Substitutions in a nanobody designed against a DUF309 domain-containing protein

The target was a DUF309 domain-containing protein from a Marinimicrobia bacterium.

Target sequence: MKLKSEILDKDDLIQEDLFLRGVKAFNERDFFEAHELWEELWSEYNLSDRIFVQGMIQAAVGFYHLFTDNLKGAKSLIQKSLNKLHNGSETIQWSKIHRNIDVEAFVKRLNICLEKLMVISDCSEFNLELVPSIVFTSKSNDG

Starting nanobody sequence: EVQLVESGGGLVQAGGSLRLSCVASGITLDKGGSAWYRQPPGNERDWVATIILGSIIYADSVKGRFTVSRDNAKNTLYLQMNSLEPEDTATYYCWDYANRIWGQGTLVTVSS

Modelled complex:
Amino acid sequence: MKLKSEILDKDDLIQEDLFLRGVKAFNERDFFEAHELWEELWSEYNLSDRIFVQGMIQAAVGFYHLFTDNLKGAKSLIQKSLNKLHNGSETIQWSKIHRNIDVEAFVKRLNICLEKLMVISDCSEFNLELVPSIVFTSKSNDG
Amino acid sequence: EVQLVESGGGLVQAGGSLRLSCVASGITLDKGGSAWYRQPPGNERDWVATIILGSIIYADSVKGRFTVSRDNAKNTLYLQMNSLEPEDTATYYCWDYANRIWGQGTLVTVSS
């Protein structure tokens, strides 16, 4: 237990670093980098929340497509992301807050983005102010 | 063959203005997104602004002071910086999302 705990603590630090660097990249609109960091996290570690991380990867890829003028890809990946993140009362549910981020707010914004993507015919019609930022939420982090 | 070249950096007094240019060659900037990033001395690279087909978003720290524009005929991305503060001191880079390339950067130093 102690040796396994010490090993997991080191792996936990690496995993947390990958996730948080992905959040920073996403919020800085470097969606390709966000996807790479989270894909490393997803592929190299045995995560209890693999579906959540995969949903985050797909959001990043979706906005990468939006930012590279690929409307079809943007719609497809944002939808796939929502399917993984908007997973209500099922056993692999994400709370409103997961990994210290406001998942509820993020999902609400993704839904708004998808609604707009579904009714436009070109990426230039999309209001970029709708692109979400990932918000940390904790009473201690707010201070 | 494919490159982004920033220019227009220099030393400027706090409260001043500067206009940066990023000229693309070997690629076109007329589709997809382009962005400005900056790297303060000794720090990580930070996002400044993104433009896609005339739609623009800015980082909160520069909103209202910086303006991005793109001239597709000249294949050039611009960053107009007003009300400069010492915290804006950084090497500024342009970025092309589709080709995933950076320019070499142009240094902006804001003295107070």
């Amino acid at each position: 237990m102690k040796l396994k705990s010490e090993i997991l603590d080191k792996d936990d630090l690496i995993q947390e670093d990958l996730f948080l660097r992905g959040v920073k990249a996403f919020n800085e609109r470097d969606f390709f980098e966000a996807h790479e960091l989270w894909e490393e996290l997803w592929s190299e570690y045995n995560l209890s929340d693999r579906i959540f991380v995969q949903g985050m990867i797909q959001a990043a890829v979706g906005f990468y497509h939006l930012f590279t003028d690929n409307l079809k890809g943007a719609k497809s990946l944002i939808q796939k992301s929502l399917n993984k993140l908007h997973n209500g009362s099922e056993t692999i549910q994400w709370s409103k807050i997961h990994r210290n981020i406001d998942v509820e707010a993020f999902v609400k914004r993704l839904n708004i983005c998808l609604e707009k993507l579904m009714v436009i015919s070109d990426c230039s019609e999309f209001n970029l102010e709708l692109v979400p930022s990932i918000v940390f939420t904790s009473k201690s982090n707010d201070g | 063959e494919v490159q982004l070249v920033e220019s227009g950096g220099g030393l400027v007094q706090a409260g001043g203005s500067l206009r940066l240019s990023c000229v693309a060659s070997g690629i076109t900037l007329d589709k997809g997104g382009s962005a400005w990033y900056r790297q303060p001395p000794g720090n990580e690279r930070d996002w400044v602004a993104t433009i896609i087909l005339g739609s623009i978003i800015y980082a909160d720290s520069v909103k209202g002071r910086f303006t991005v524009s793109r001239d597709n005929a000249k294949n050039t991305l611009y960053l107009q910086m007003n009300s400069l503060e010492p915290e804006d001191t950084a090497t500024y880079y342009c970025w092309d999302y589709a080709n995933r390339i950076w320019g070499q950067g142009t240094l902006v130093t804001v003295s107070s």

All structures and effects described here were predicted, and none rests on a binding measurement.

(1) Our model estimated that p.Leu53Gly, in CDR2 of the binder, greatly boosted binding. The starting nanobody could not be placed reliably on the target, whereas this design adopted a defined pose, with Gly53 just grazing target Ser124. Since glycine offered so little contact itself, the gain plausibly came from removing an obstructing side chain or letting the loop bend differently. This design became the reference, the best so far and the basis for subsequent substitution and comparison.

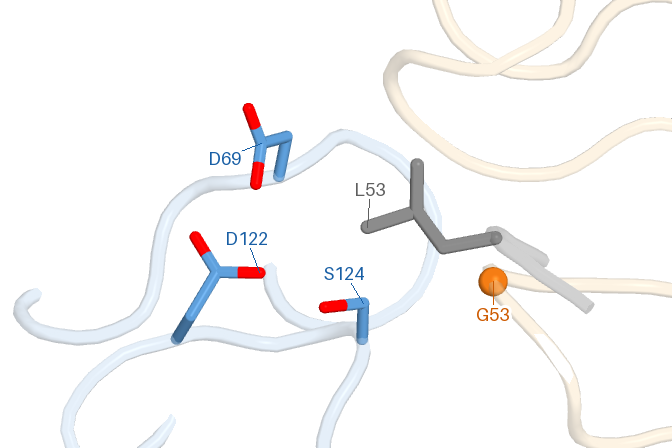
Close-up of p.Leu53Gly with target Asp69, Asp122 and Ser124, showing the old side chain in gray, the new residue in orange and the target's residues in blue. Dashes in these pictures mark polar contacts in a single prediction; some don't hold up in repeat predictions, and the text doesn't count them.

(2) When p.Tyr97Arg was introduced into CDR3, the predicted complex was far weaker. In the reference, binder Tyr97 formed a hydrogen bond to the backbone of target Arg29 and lay against target Phe67. With arginine, no dependable pose emerged. A flexible, charged side chain presumably could not replace a ring that both covered a nonpolar surface and held a hydroxyl in position. Tyr97 was retained.

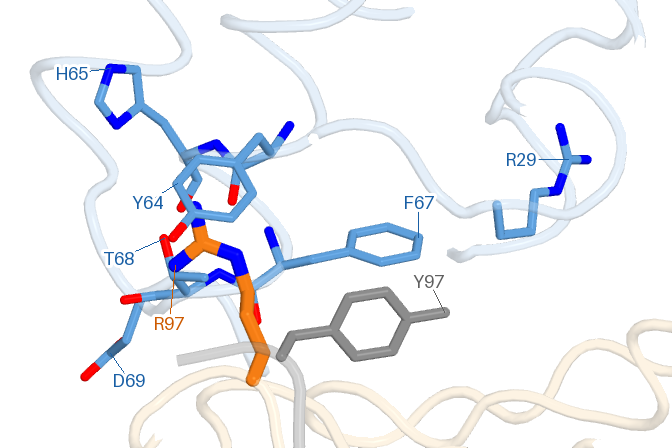
Close-up of p.Tyr97Arg, superimposed on the earlier design's pose, with target Arg29, Tyr64, Phe67 and Thr68 among the residues drawn.

(3) For p.Ser34Thr, in CDR1, the predicted effect on binding was negligible. Neither serine nor threonine kept a steady contact with the target, so the added methyl group apparently had nothing to engage or disturb at the interface. The reference was unchanged.

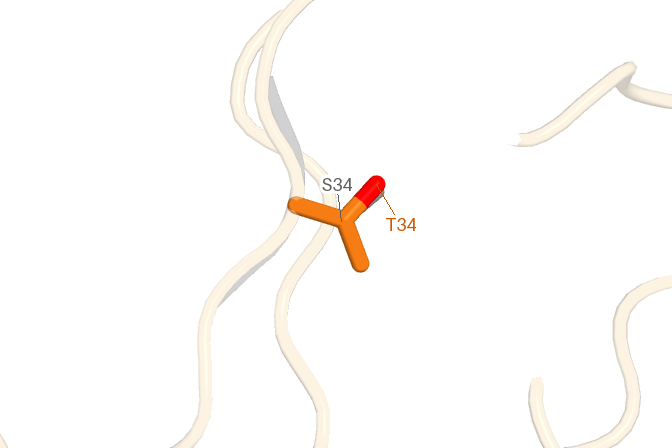
Close-up of p.Ser34Thr, with no target residue near enough to be drawn.

(4) Per the model, p.Ile57Tyr, in CDR2, probably lowered affinity by a wide margin. Binder Ile57 had rested against target Leu128 and Glu129, and with tyrosine the nanobody no longer settled into a clear binding position. The larger, rigid ring may have been too bulky for this part of the interface. The substitution was discarded.

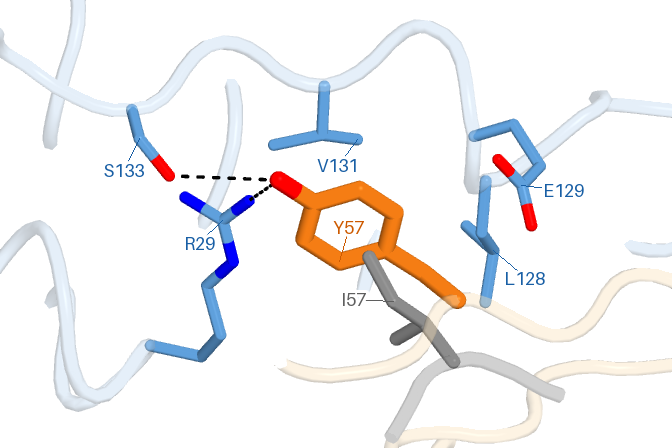
Close-up of p.Ile57Tyr with target Arg29, Leu128, Glu129, Val131 and Ser133.

(5) Our model estimated that p.Gly32Thr + p.Gly54Asn + p.Arg100Phe sharply diminished binding. In the reference, Gly32 of CDR1 brushed target Phe67 and Asp69, Gly54 of CDR2 brushed target Ser124, and Arg100 of CDR3 lay against target Phe32. The new design had no reliable pose in which to follow these contacts. Replacing glycines can crowd a surface or restrict a loop, but this design alone could not identify the responsible substitution. None was carried forward.

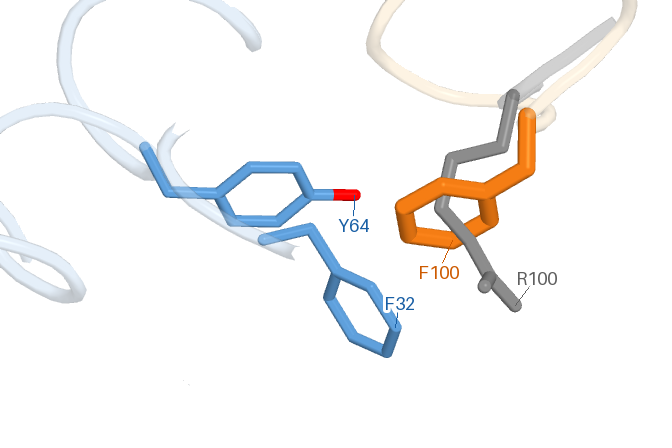
Close-up of p.Arg100Phe with target Phe32 and Tyr64.

(6) When p.Arg100Phe was introduced alone, the modelled complex was weaker. Binder Phe100 still met target Phe32, so the contacts did not explain the loss, although arginine may suit that ring better through its flexibility or a cation–π interaction. The penalty was smaller than in design 5, suggesting that one or both glycine replacements had added to the damage there. The reference kept Arg100.

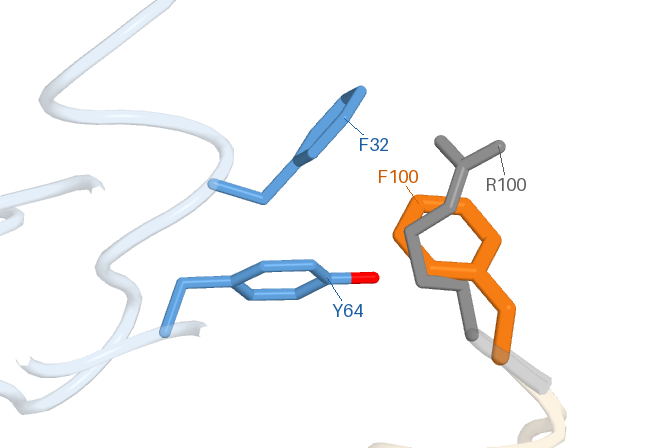
Close-up of p.Arg100Phe as a single substitution, beside target Phe32 and Tyr64.

(7) For p.Ile56Arg, in CDR2, the predicted effect on binding was favorable. Both side chains made only glancing contact with target Leu128 and Glu129, and the arginine formed no salt bridge with the glutamate. The contacts therefore offered no clear reason for the improvement. This design, carrying Gly53 and Arg56, became the reference.

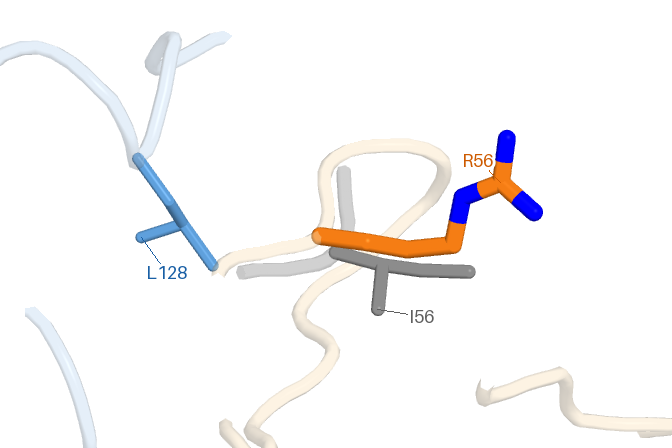
Close-up of p.Ile56Arg with target Leu128.

(8) Per the model, p.Gly33Ala, in CDR1, probably did not alter affinity appreciably. The hydrogen bond between the backbones of binder residue 33 and target Phe67 persisted, and the new methyl group also packed against Phe67. Meanwhile, binder Ile52 lost its contact with Phe67 and gained one with target Cys123. Nonpolar packing thus seemed to have been redistributed with little net benefit, and the reference stayed as it was.

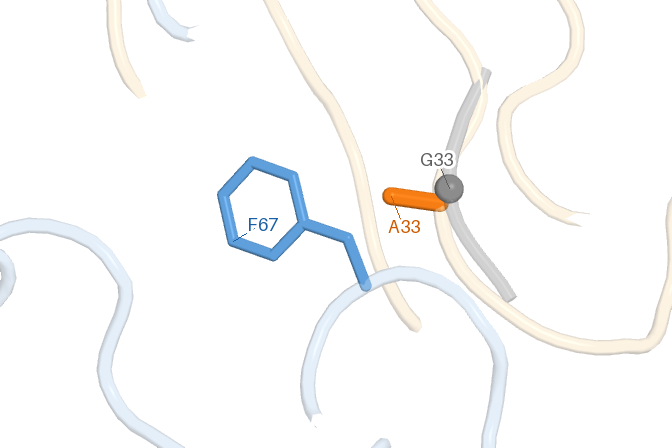
Close-up of p.Gly33Ala with target Phe67.

(9) Our model estimated that p.Gly33Ala + p.Ile52Leu + p.Ile57Ser boosted binding. Binder Ala33 again kept the backbone hydrogen bond to target Phe67 and added packing against it. In CDR2, Ile52 had contacted target Phe67 and Leu128, whereas Leu52 lay against Leu66, Cys123, Ser124 and Leu128. The smaller Ser57 preserved the contact with target Leu128, and binder Thr50 gained one with the same residue. Leucine branches farther from the backbone than isoleucine, which may have let it reach across this largely nonpolar patch while alanine covered Phe67. Since p.Gly33Ala alone had made little difference, the gain appeared to require at least one of the other substitutions, but their shares could not be separated. All three entered the new reference.

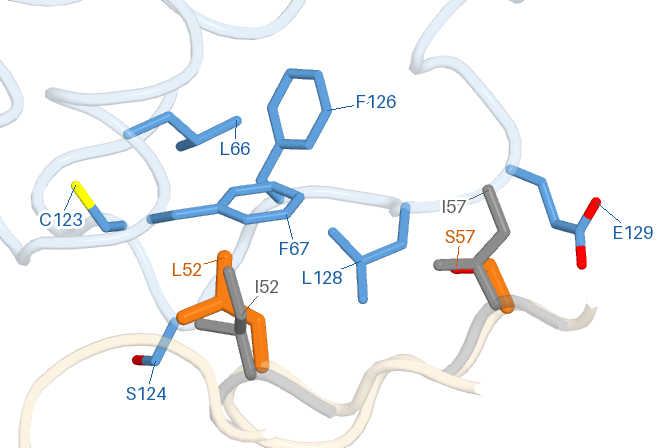
Close-up of p.Ile52Leu + p.Ile57Ser with target Leu66, Phe67, Cys123, Ser124, Phe126, Leu128 and Glu129.

(10) When p.Arg56His was introduced, the predicted complex was essentially no tighter or weaker. Histidine, like arginine, only skimmed target Leu128 and Glu129. That a shorter, mostly uncharged side chain served equally well suggested that this CDR2 position did not need a positive charge. Arg56 remained in the reference.

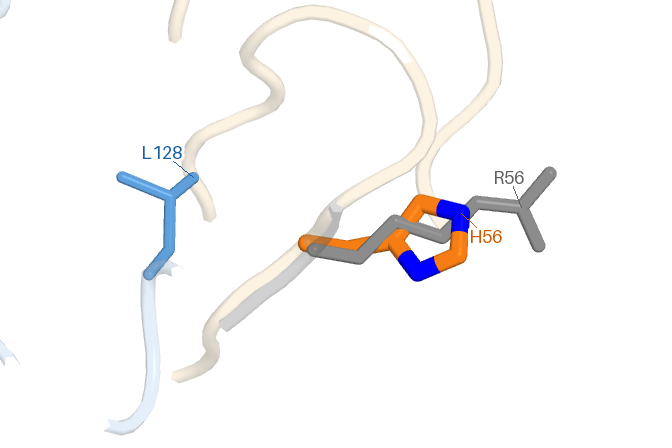
Close-up of p.Arg56His with target Leu128.

(11) For p.Ile51Leu, in CDR2, the computed effect on binding was close to neutral. Either residue made only marginal contact with target Leu128, and exchanging hydrophobic side chains of equal size probably left the binding surface much as it had been. The substitution was not adopted.

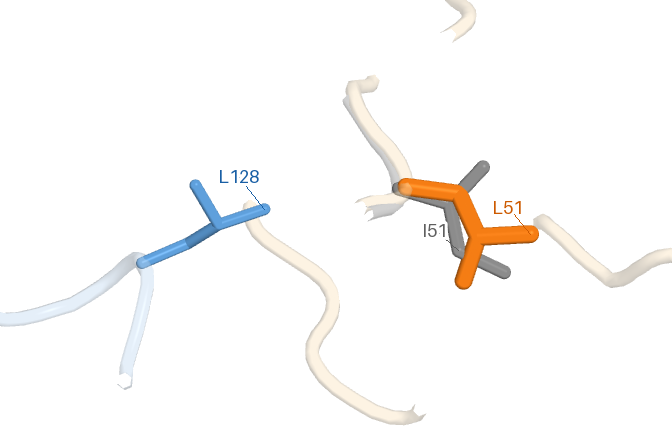
Close-up of p.Ile51Leu with target Leu128.

(12) Per the model, p.Tyr97Arg, now made in the updated reference, probably lowered affinity severely. A pose was obtained this time, but binder Arg97 merely grazed target Tyr64, Phe67 and Thr68. Both the hydrogen bond to the backbone of target Arg29 and the close packing against Phe67 were gone, supporting the inference that tyrosine anchored CDR3 through these interactions. Tyr97 was again retained.

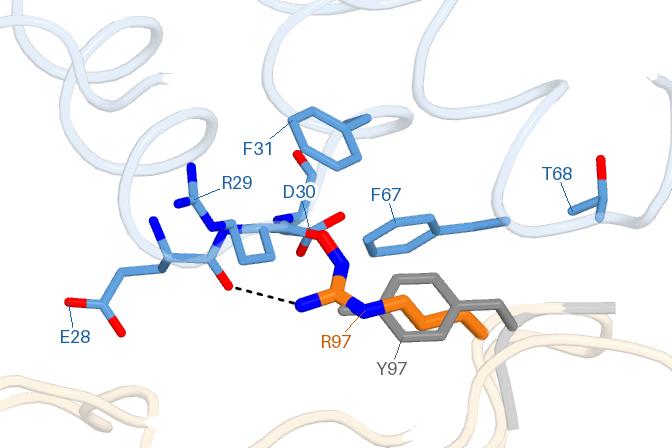
Close-up of p.Tyr97Arg with target Glu28, Arg29, Asp30, Phe31, Phe67 and Thr68.

(13) Our model estimated that p.Leu52Phe left binding about the same. Binder Phe52 kept the contacts with target Cys123, Ser124 and Leu128, gave up Leu66, and reached Phe67 and Asp69. The patch apparently had room for an aromatic ring, but the new contacts may only have compensated for the lost one. The reference kept Leu52.

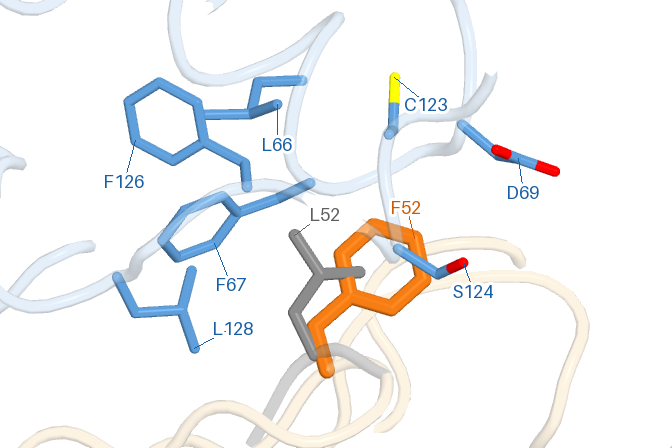
Close-up of p.Leu52Phe with target Leu66, Phe67, Asp69, Cys123, Ser124, Phe126 and Leu128.

(14) When p.Arg56Ile was introduced, restoring the starting residue, the modelled complex was about as tight as before. The faint contacts with target Leu128 and Glu129 persisted. The advantage of arginine in design 7 was thus no longer evident, perhaps because neighboring binder residues had since changed, although the contacts did not resolve the discrepancy. The reference was unchanged.

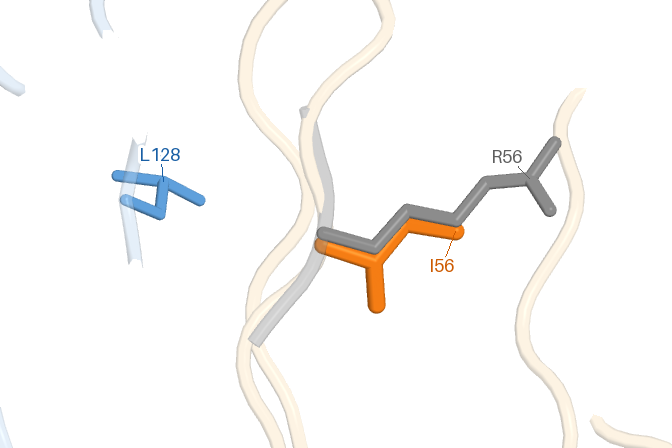
Close-up of p.Arg56Ile with target Leu128.

(15) For p.Ala33Met + p.Ser55Thr + p.Tyr97Trp, the predicted effect on binding was strongly unfavorable. Each replaced binder residue had combined packing with a hydrogen bond to the target backbone: Ala33 bonded to Phe67, Ser55 of CDR2 to Leu128, and Tyr97 to Arg29. With all three enlarged, the nanobody could not be positioned with any certainty. Methionine and tryptophan may have crowded target Phe67, tryptophan lacked the tyrosine hydroxyl, and the threonine methyl may have disturbed the fit at target Leu128. No single cause was isolated, and the design was discarded.

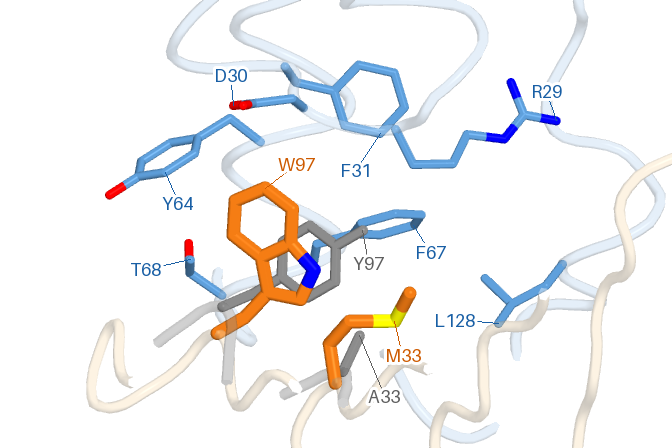
Close-up of p.Ala33Met + p.Tyr97Trp with target Arg29, Tyr64, Phe67 and Leu128 among the residues drawn.

(16) Per the model, p.Arg56Thr probably had little effect on affinity. Binder Thr56 stayed at the fringe of target Leu128 and Glu129. Charged, polar and hydrophobic residues had now performed similarly here in the same background, consistent with a peripheral position. Arg56 was kept.

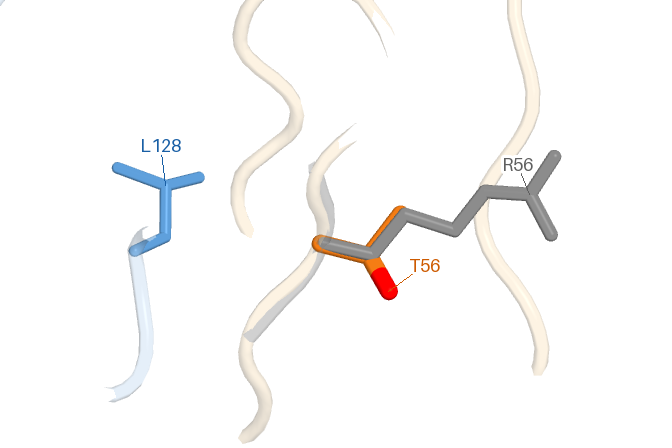
Close-up of p.Arg56Thr with target Leu128.

The best design overall was design 9, which differed from the start by p.Gly33Ala + p.Ile52Leu + p.Leu53Gly + p.Ile56Arg + p.Ile57Ser. It was predicted to bind far better than the starting nanobody, and its interface was modelled with confidence.

Final nanobody sequence: EVQLVESGGGLVQAGGSLRLSCVASGITLDKGASAWYRQPPGNERDWVATILGGSRSYADSVKGRFTVSRDNAKNTLYLQMNSLEPEDTATYYCWDYANRIWGQGTLVTVSS

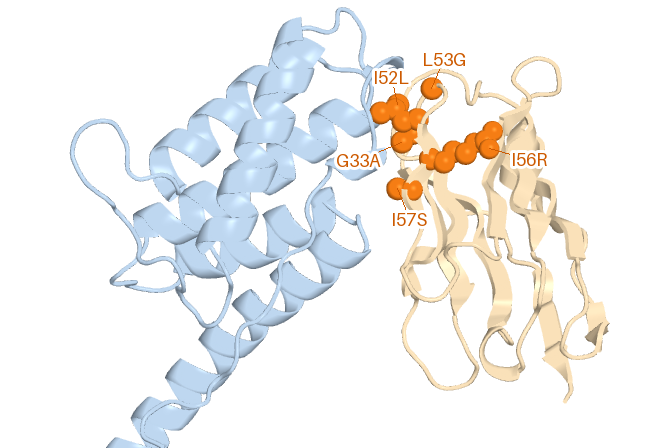
The whole final complex, with the target in pale blue, the binder in pale orange and the side chains that differ from the start as orange spheres.

Taken together, the predictions favored a binder that covered target Phe67 and Leu128 while hydrogen bonding to the target backbone. In CDR3, they favored tyrosine at position 97, linking target Arg29 and Phe67, and arginine over phenylalanine at position 100, against target Phe32. In CDR1, glycine or alanine at position 33 supported the backbone bond to Phe67. In CDR2, the preferred arrangement combined glycine at 53, a hydrophobic leucine or phenylalanine at 52, and the compact Thr50, Ser55 and Ser57 around target Leu128. Binder positions 34 and 51 tolerated conservative changes, and position 56 accepted varied chemistry in the final background.

The binder framework also took part, although its contacts were never tested by substitution. Tyr37 and Trp47 formed hydrogen bonds with target Glu28, while Glu44 and Lys63 formed salt bridges with target Lys24 and Glu129, respectively. Binder Asp46 lay close to the like charge of target Glu28. The predictions argued most clearly against leucine at binder position 53, tyrosine at 57 and arginine at 97, and also against the combinations that replaced both Gly32 and Gly54 along with Arg100 or enlarged residues 33, 55 and 97 together.